# Nanobody mutants against a Hyphomonas toxin

The target is a toxin from Hyphomonas.

Target sequence: MNIDFSREAEADIAAINRNGIRLFGVQQAQKYATEMAEAFRFIAEYPLASPVRNELDRPVRVRLFGSHVILYEIREEVALILRIRHGHEDWSAD

Starting nanobody, numbered sequentially along the chain: QVQLVESGGGLVQAEGSLRLSCLVSGDTSNFYFMGWYRQAPGKQREFVARIVAGRFTDYADSVRGRFTISKDNSKKTLYLQMGSLQPEDTAVYYCRLYDDGEYWGQGTQVTVSS

The two are predicted to dock like this:
Amino acid sequence: MNIDFSREAEADIAAINRNGIRLFGVQQAQKYATEMAEAFRFIAEYPLASPVRNELDRPVRVRLFGSHVILYEIREEVALILRIRHGHEDWSAD
Amino acid sequence: QVQLVESGGGLVQAEGSLRLSCLVSGDTSNFYFMGWYRQAPGKQREFVARIVAGRFTDYADSVRGRFTISKDNSKKTLYLQMGSLQPEDTAVYYCRLYDDGEYWGQGTQVTVSS
């Protein structure tokens, strides 16, 4: 399935990578970006495998990678990446 | 402060090949959302290819299987390998980087003759 990105998702990706470089250095940020890319490949190959979350107004699917959550929906044979949000402080609060 | 400079365009015969380059200069280390767009005369700028998170690549359906996007982080350069070129690929090709906002190059002309 084709993937596309919202403007908000583009900004989320850029921010994650910038913060990763600043906080953990370039090598760790590259490793994390590889995990993100694998998550996009999984969504493209298996767009219906990720669970739907009914807390939202529409069927939004959720895919985890690292400490982040990819929110996407399927629109007319395209997997649209809506947001990439930080998990609920599971790596910073605990 | 960030500048993008495209090169490698030119005149080529149908079924020919070209390799475009986009050199990133200036004060940025975030090269994780880059892409190529093109604009033919009288048309809107359209998506061609993108590379996201360093390794995820995506293509417009019109170029899939003919074009390959890649980057060399050590040279700060994004590439577009264009094969099996057709007259409808004639356009100005633009490099795009998303970091704390959008950055665009000035473009490089690709002309494909029959």

All structures and binding effects described here are computed predictions, and none has been measured.

## 1. V52D

For V52D, predicted binding to the target is lower. Val52 in CDR2 rests against the target's Phe5 and Ile13, whereas Asp only grazes target Ala37 and Phe40. Placing a charge on this nonpolar patch is probably costly. CDR1 also rearranges, with Phe31 gaining contacts as Asn30 and Tyr32 lose theirs.

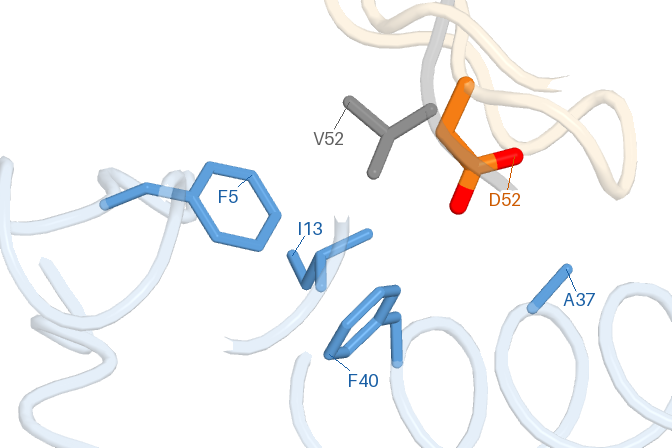
V52D near target Phe5, Ile13, Ala37 and Phe40, with the old side chain gray, the new one orange and target residues blue. In every panel, a dashed line is a polar contact in that particular model; the text counts only contacts that most of the models share.

## 2. N30L + R50H

In the N30L + R50H mutant, the modelled interaction is weakened. Leu30 in CDR1 cannot make Asn's hydrogen bond to the backbone of target Ala14. His50 in CDR2 still touches target Phe5 but lacks Arg's salt bridge to target Asp4. Either loss could be responsible.

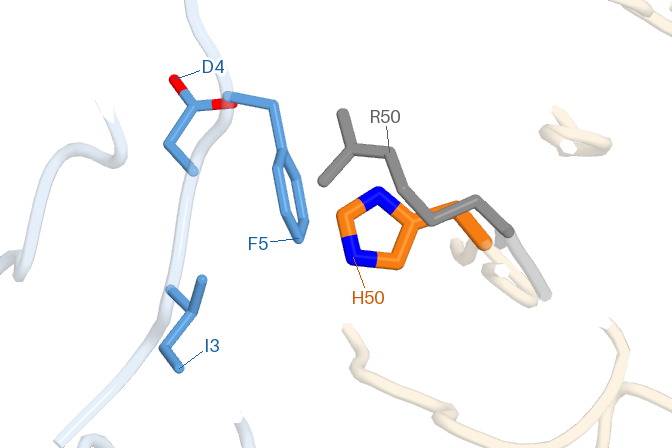
R50H with target Ile3, Asp4 and Phe5.

## 3. R55Y

The sequence containing R55Y is predicted to bind about as tightly as the template, the best design so far, which stays in place. This CDR2 residue trades a hydrogen bond to target Thr34 for one to Gln30, while still lying against Thr34 and bonding through its backbone to target Arg41. The exchange appears even.

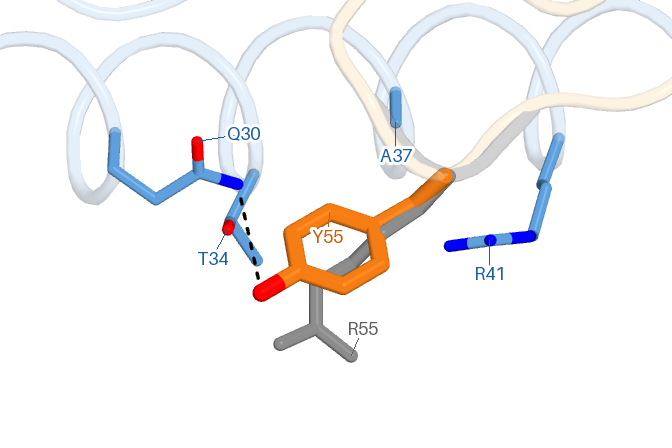
R55Y with target Gln30, Thr34, Ala37 and Arg41.

## 4. R96D + Y98L

With R96D + Y98L, predicted binding moves steeply downward. In the template's CDR3, Arg96 forms a salt bridge with target Glu10, and Tyr98 covers target Glu10, Ala11 and Ala14. Asp96 would face Glu10 with a like charge, a plausible cause, but the mutant has no reliable pose and the mutations cannot be separated.

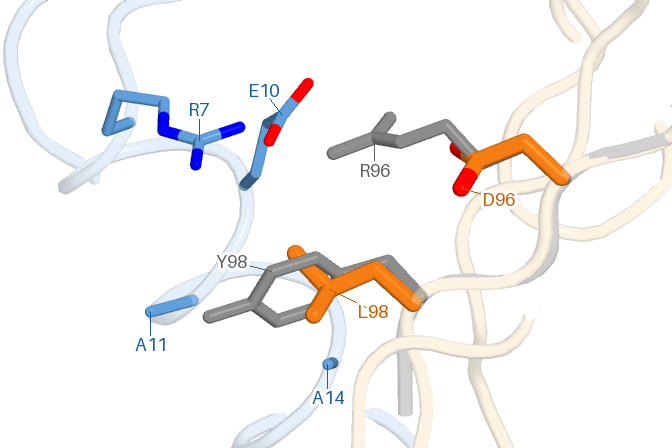
R96D + Y98L laid onto the template's pose, with target Arg7, Glu10, Ala11 and Ala14.

## 5. Y98V

For Y98V, predicted binding is higher, and this mutant becomes the template. Val98 keeps the contact with target Glu10 but gives up Ala11 and Ala14, while the binder's Arg50 gains a hydrogen bond to the backbone of target Ile3. The smaller side chain may let the nanobody settle better, though the local contacts alone do not explain the gain.

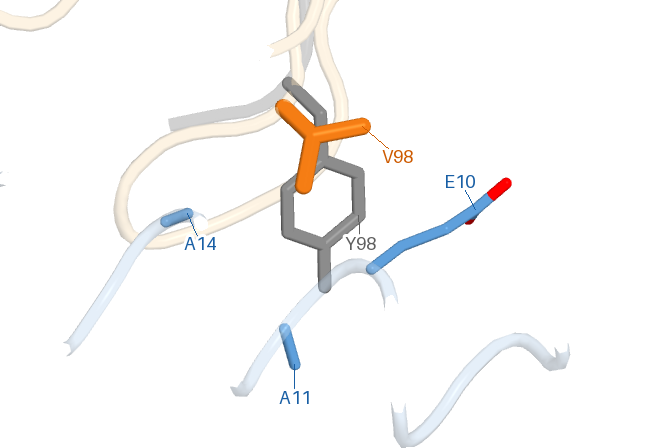
Y98V with target Glu10, Ala11 and Ala14.

## 6. F56M

In the F56M mutant, the computed interaction is weakened. Phe56 in CDR2 sits among the target's Ile3, Ala37, Phe40 and Arg41. Met loses Ala37, and the binder's Val52 parts from target Ile13. A flexible chain seems to fill this site less well than a flat ring.

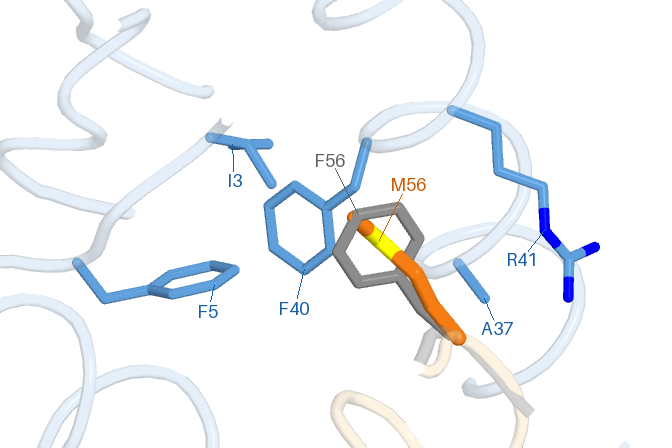
F56M with target Ile3, Phe5, Ala37, Phe40 and Arg41.

## 7. Y32H + F33H

The sequence containing Y32H + F33H is expected to bind far more loosely. In CDR1, His32 gains a hydrogen bond to target Asn17 but leaves target Ala33. His33 bonds to target Glu10 but gives up Phe's contacts with target Phe5 and Ile13. Binder Arg50 and Asp61 also lose hydrogen bonds. Together, the smaller polar rings probably sacrifice more packing than their new bonds repay.

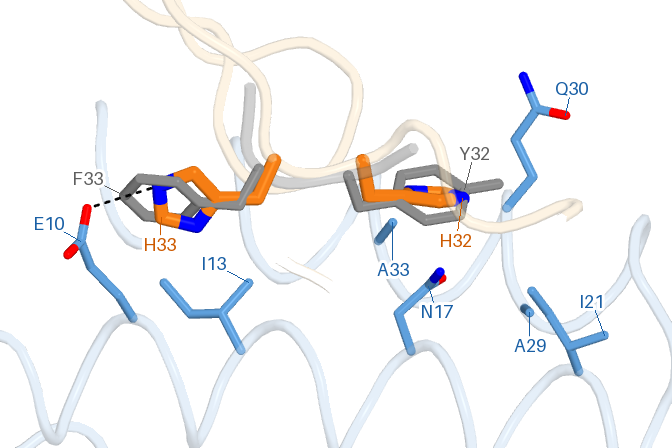
Y32H + F33H with target Glu10, Ile13, Asn17, Gln30 and Ala33.

## 8. F56L

The predicted direction of binding for F56L is downward. Leu retains target Phe40 and Arg41 but reaches neither Ile3 nor Ala37, and binder Val52 again loses target Ile13. As with Met, being hydrophobic is apparently not enough without the ring's breadth.

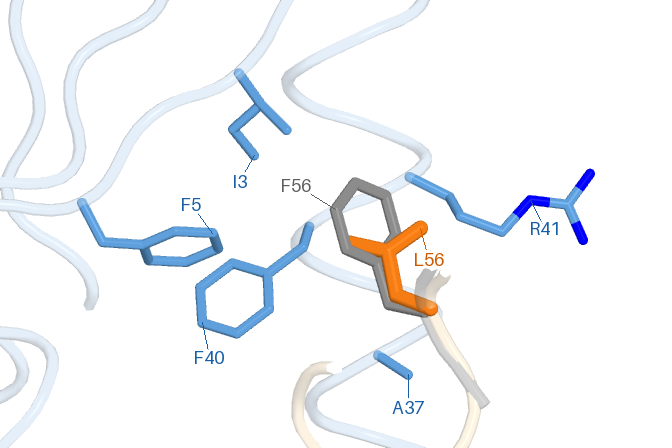
F56L with target Ile3, Phe5, Ala37, Phe40 and Arg41.

## 9. V52D

For V52D, now on the Y98V template, predicted binding is again lower. Val52 here touches target Phe5, Ile13 and Phe40, while Asp makes only glancing contact with target Ala37 and Phe40. The pose shifts and CDR1 rearranges as before, reinforcing the inference that this patch tolerates charge poorly.

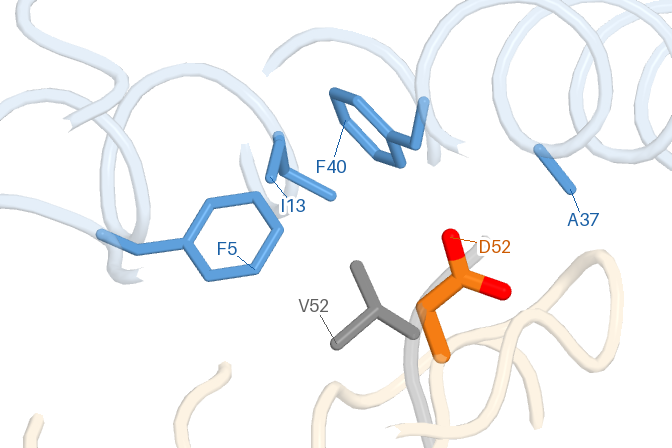
V52D with target Phe5, Ile13, Ala37 and Phe40.

## 10. R96F + E102I

In the R96F + E102I mutant, the modelled interaction is greatly weakened. Both CDR3 salt bridges disappear: Arg96 to target Glu10, and Glu102 to target Arg7. Phe96 lies against Glu10 and Ile102 against target Ala11, but nonpolar contacts seem a poor substitute for paired charges, even with Arg96 no longer crowding the like-charged Arg7.

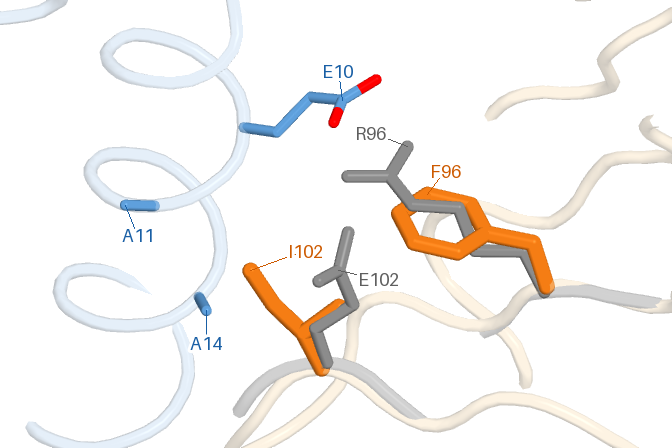
R96F + E102I with target Glu10, Ala11 and Ala14, the old binder laid onto the new pose.

## 11. D100Q

The sequence containing D100Q is predicted to bind with roughly unchanged tightness, and the template is retained. Asp100 in CDR3 only brushes target Arg18. The longer Gln lies against it, but binder Asp99 loses its backbone hydrogen bond to that arginine, so the effects may cancel.

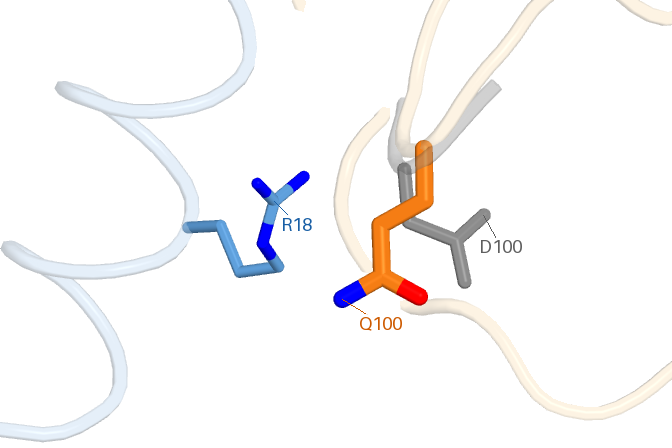
D100Q with target Arg18.

## 12. Y32P + R96S

With Y32P + R96S, predicted binding falls sharply. Pro removes the ring that Tyr32 sets against target Asn17 and Ala33 and may distort CDR1, while Ser96 cannot form a salt bridge with target Glu10. No dependable pose emerges, so both explanations are tentative.

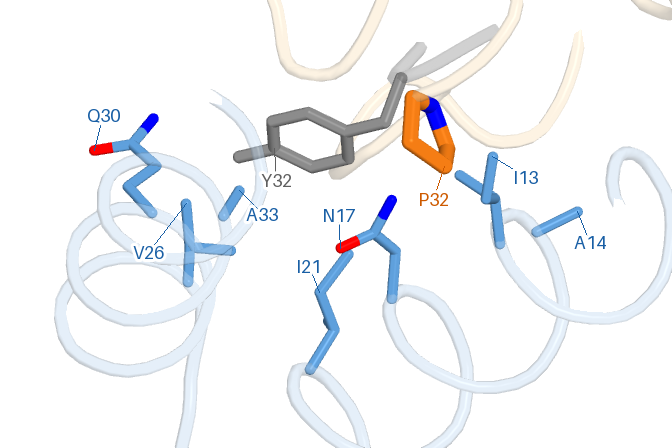
Y32P laid onto the template's pose, with target Ile13, Asn17, Ile21, Gln30 and Ala33.

## 13. A53Y

For A53Y, predicted binding is much lower. Ala53 in CDR2 nestles against target Ala33, Met36 and Ala37. Tyr loses Ala37 and reaches across to target Asn17 and Ile13, bonding to the latter's backbone. Meanwhile binder Asn30 loses its hydrogen bond and Tyr32 leaves target Ala33, suggesting that the bulky ring displaces CDR1.

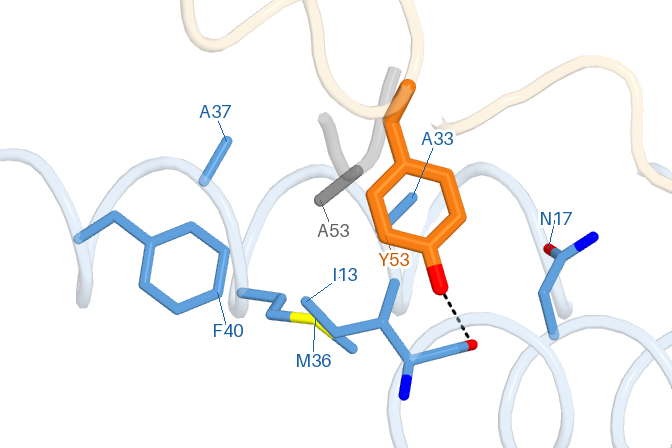
A53Y with target Ile13, Asn17, Ala33, Met36 and Ala37.

## 14. G54A

In the G54A mutant, the computed interaction is strengthened, making this the new template. Gly54 in CDR2 has no lasting target contact. Ala touches the target's helical Ala33 and Thr34 and forms a backbone-to-backbone hydrogen bond with Ala33. Its methyl group likely fills a small gap and may steady the loop.

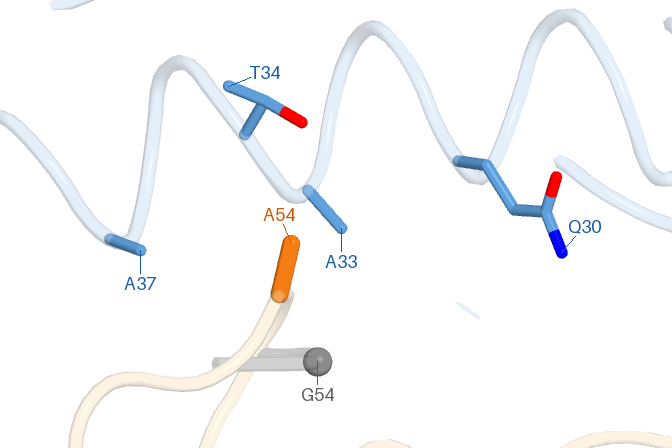
G54A with target Gln30, Ala33, Thr34 and Ala37.

## 15. N30R

The sequence containing N30R is expected to bind more loosely. Asn30 bonds to the backbone of target Ala14 and leans on target Arg18, whereas Arg merely skims target Asn17. Binder Ala54 also loses its backbone bond. Like Leu earlier, Arg fails to replace Asn's hydrogen bond, and Arg18 may also repel it.

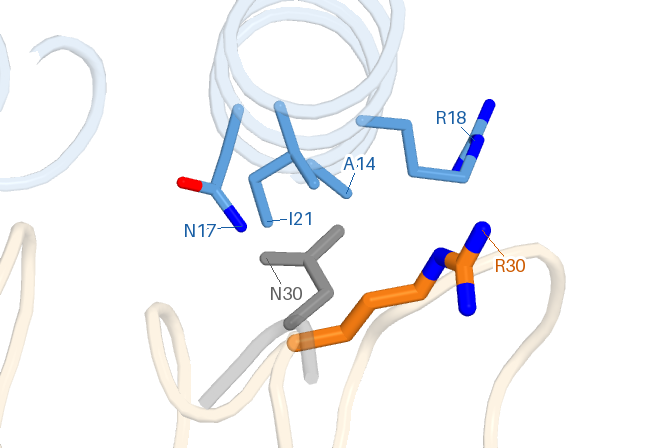
N30R with target Ala14, Asn17, Arg18 and Ile21.

## 16. F33Y + R55N

With F33Y + R55N, predicted binding moves upward, and both mutations are kept. Tyr33 preserves the ring's contacts with target Phe5, Glu10 and Ile13 and adds a hydrogen bond to Glu10, a combination His did not achieve. Asn55 keeps the backbone bond to target Arg41, adds a side-chain bond to it and removes a nearby positive charge. Either mutation, or both, may supply the gain.

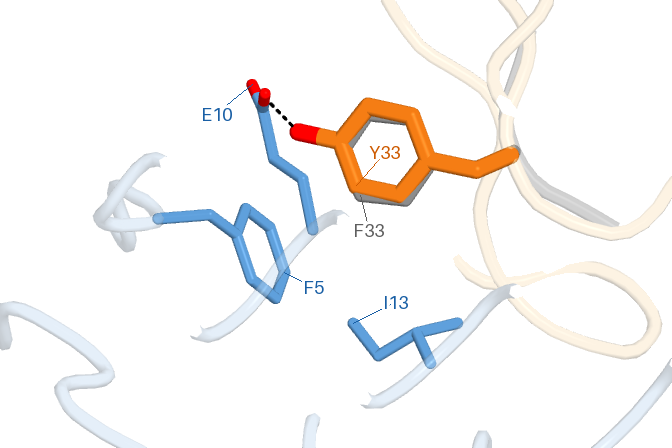
F33Y with target Phe5, Glu10 and Ile13.

## The final design and what the target wants

The best design carries F33Y + G54A + R55N + Y98V. It is predicted to bind far better than the starting nanobody, with a confidently modelled interface.

Final sequence: QVQLVESGGGLVQAEGSLRLSCLVSGDTSNFYYMGWYRQAPGKQREFVARIVAANFTDYADSVRGRFTISKDNSKKTLYLQMGSLQPEDTAVYYCRLVDDGEYWGQGTQVTVSS

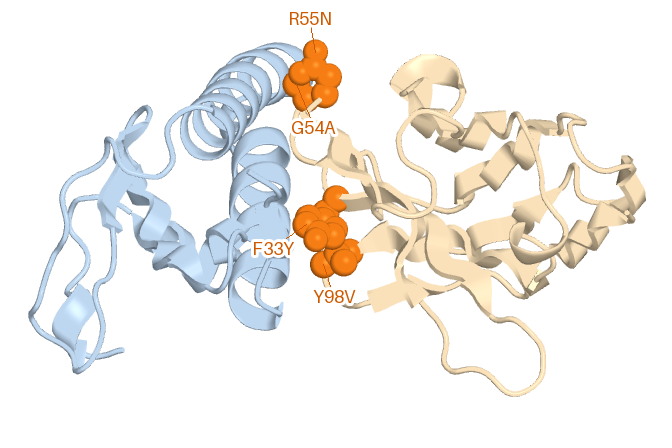
The final complex, with the target pale blue, the binder pale orange and side chains that differ from the start as orange spheres.

The predictions favor close nonpolar packing on the target's Ile3, Phe5, Ile13, Ala37 and Phe40, supplied by binder Val52 and aromatic rings at 33 and 56. Against the target helix bearing Ala33, they favor small side chains, with Ala at binder positions 53 and 54. Binder position 98 does better with compact Val than with Tyr, while 55 and 100 tolerate some change.

Around this core, the predictions favor keeping polar partners matched: binder Asn30 with the backbone of target Ala14, and binder Arg50, Arg96 and Glu102 with target Asp4, Glu10 and Arg7, respectively. Those salt bridges and binder Tyr32 are altered only in double mutants, so their individual importance is less certain. The models disfavor a negative charge at 52, bulk at 53, Arg at 30, aliphatic replacements at 56, and hydrogen bonds gained at the expense of existing packing.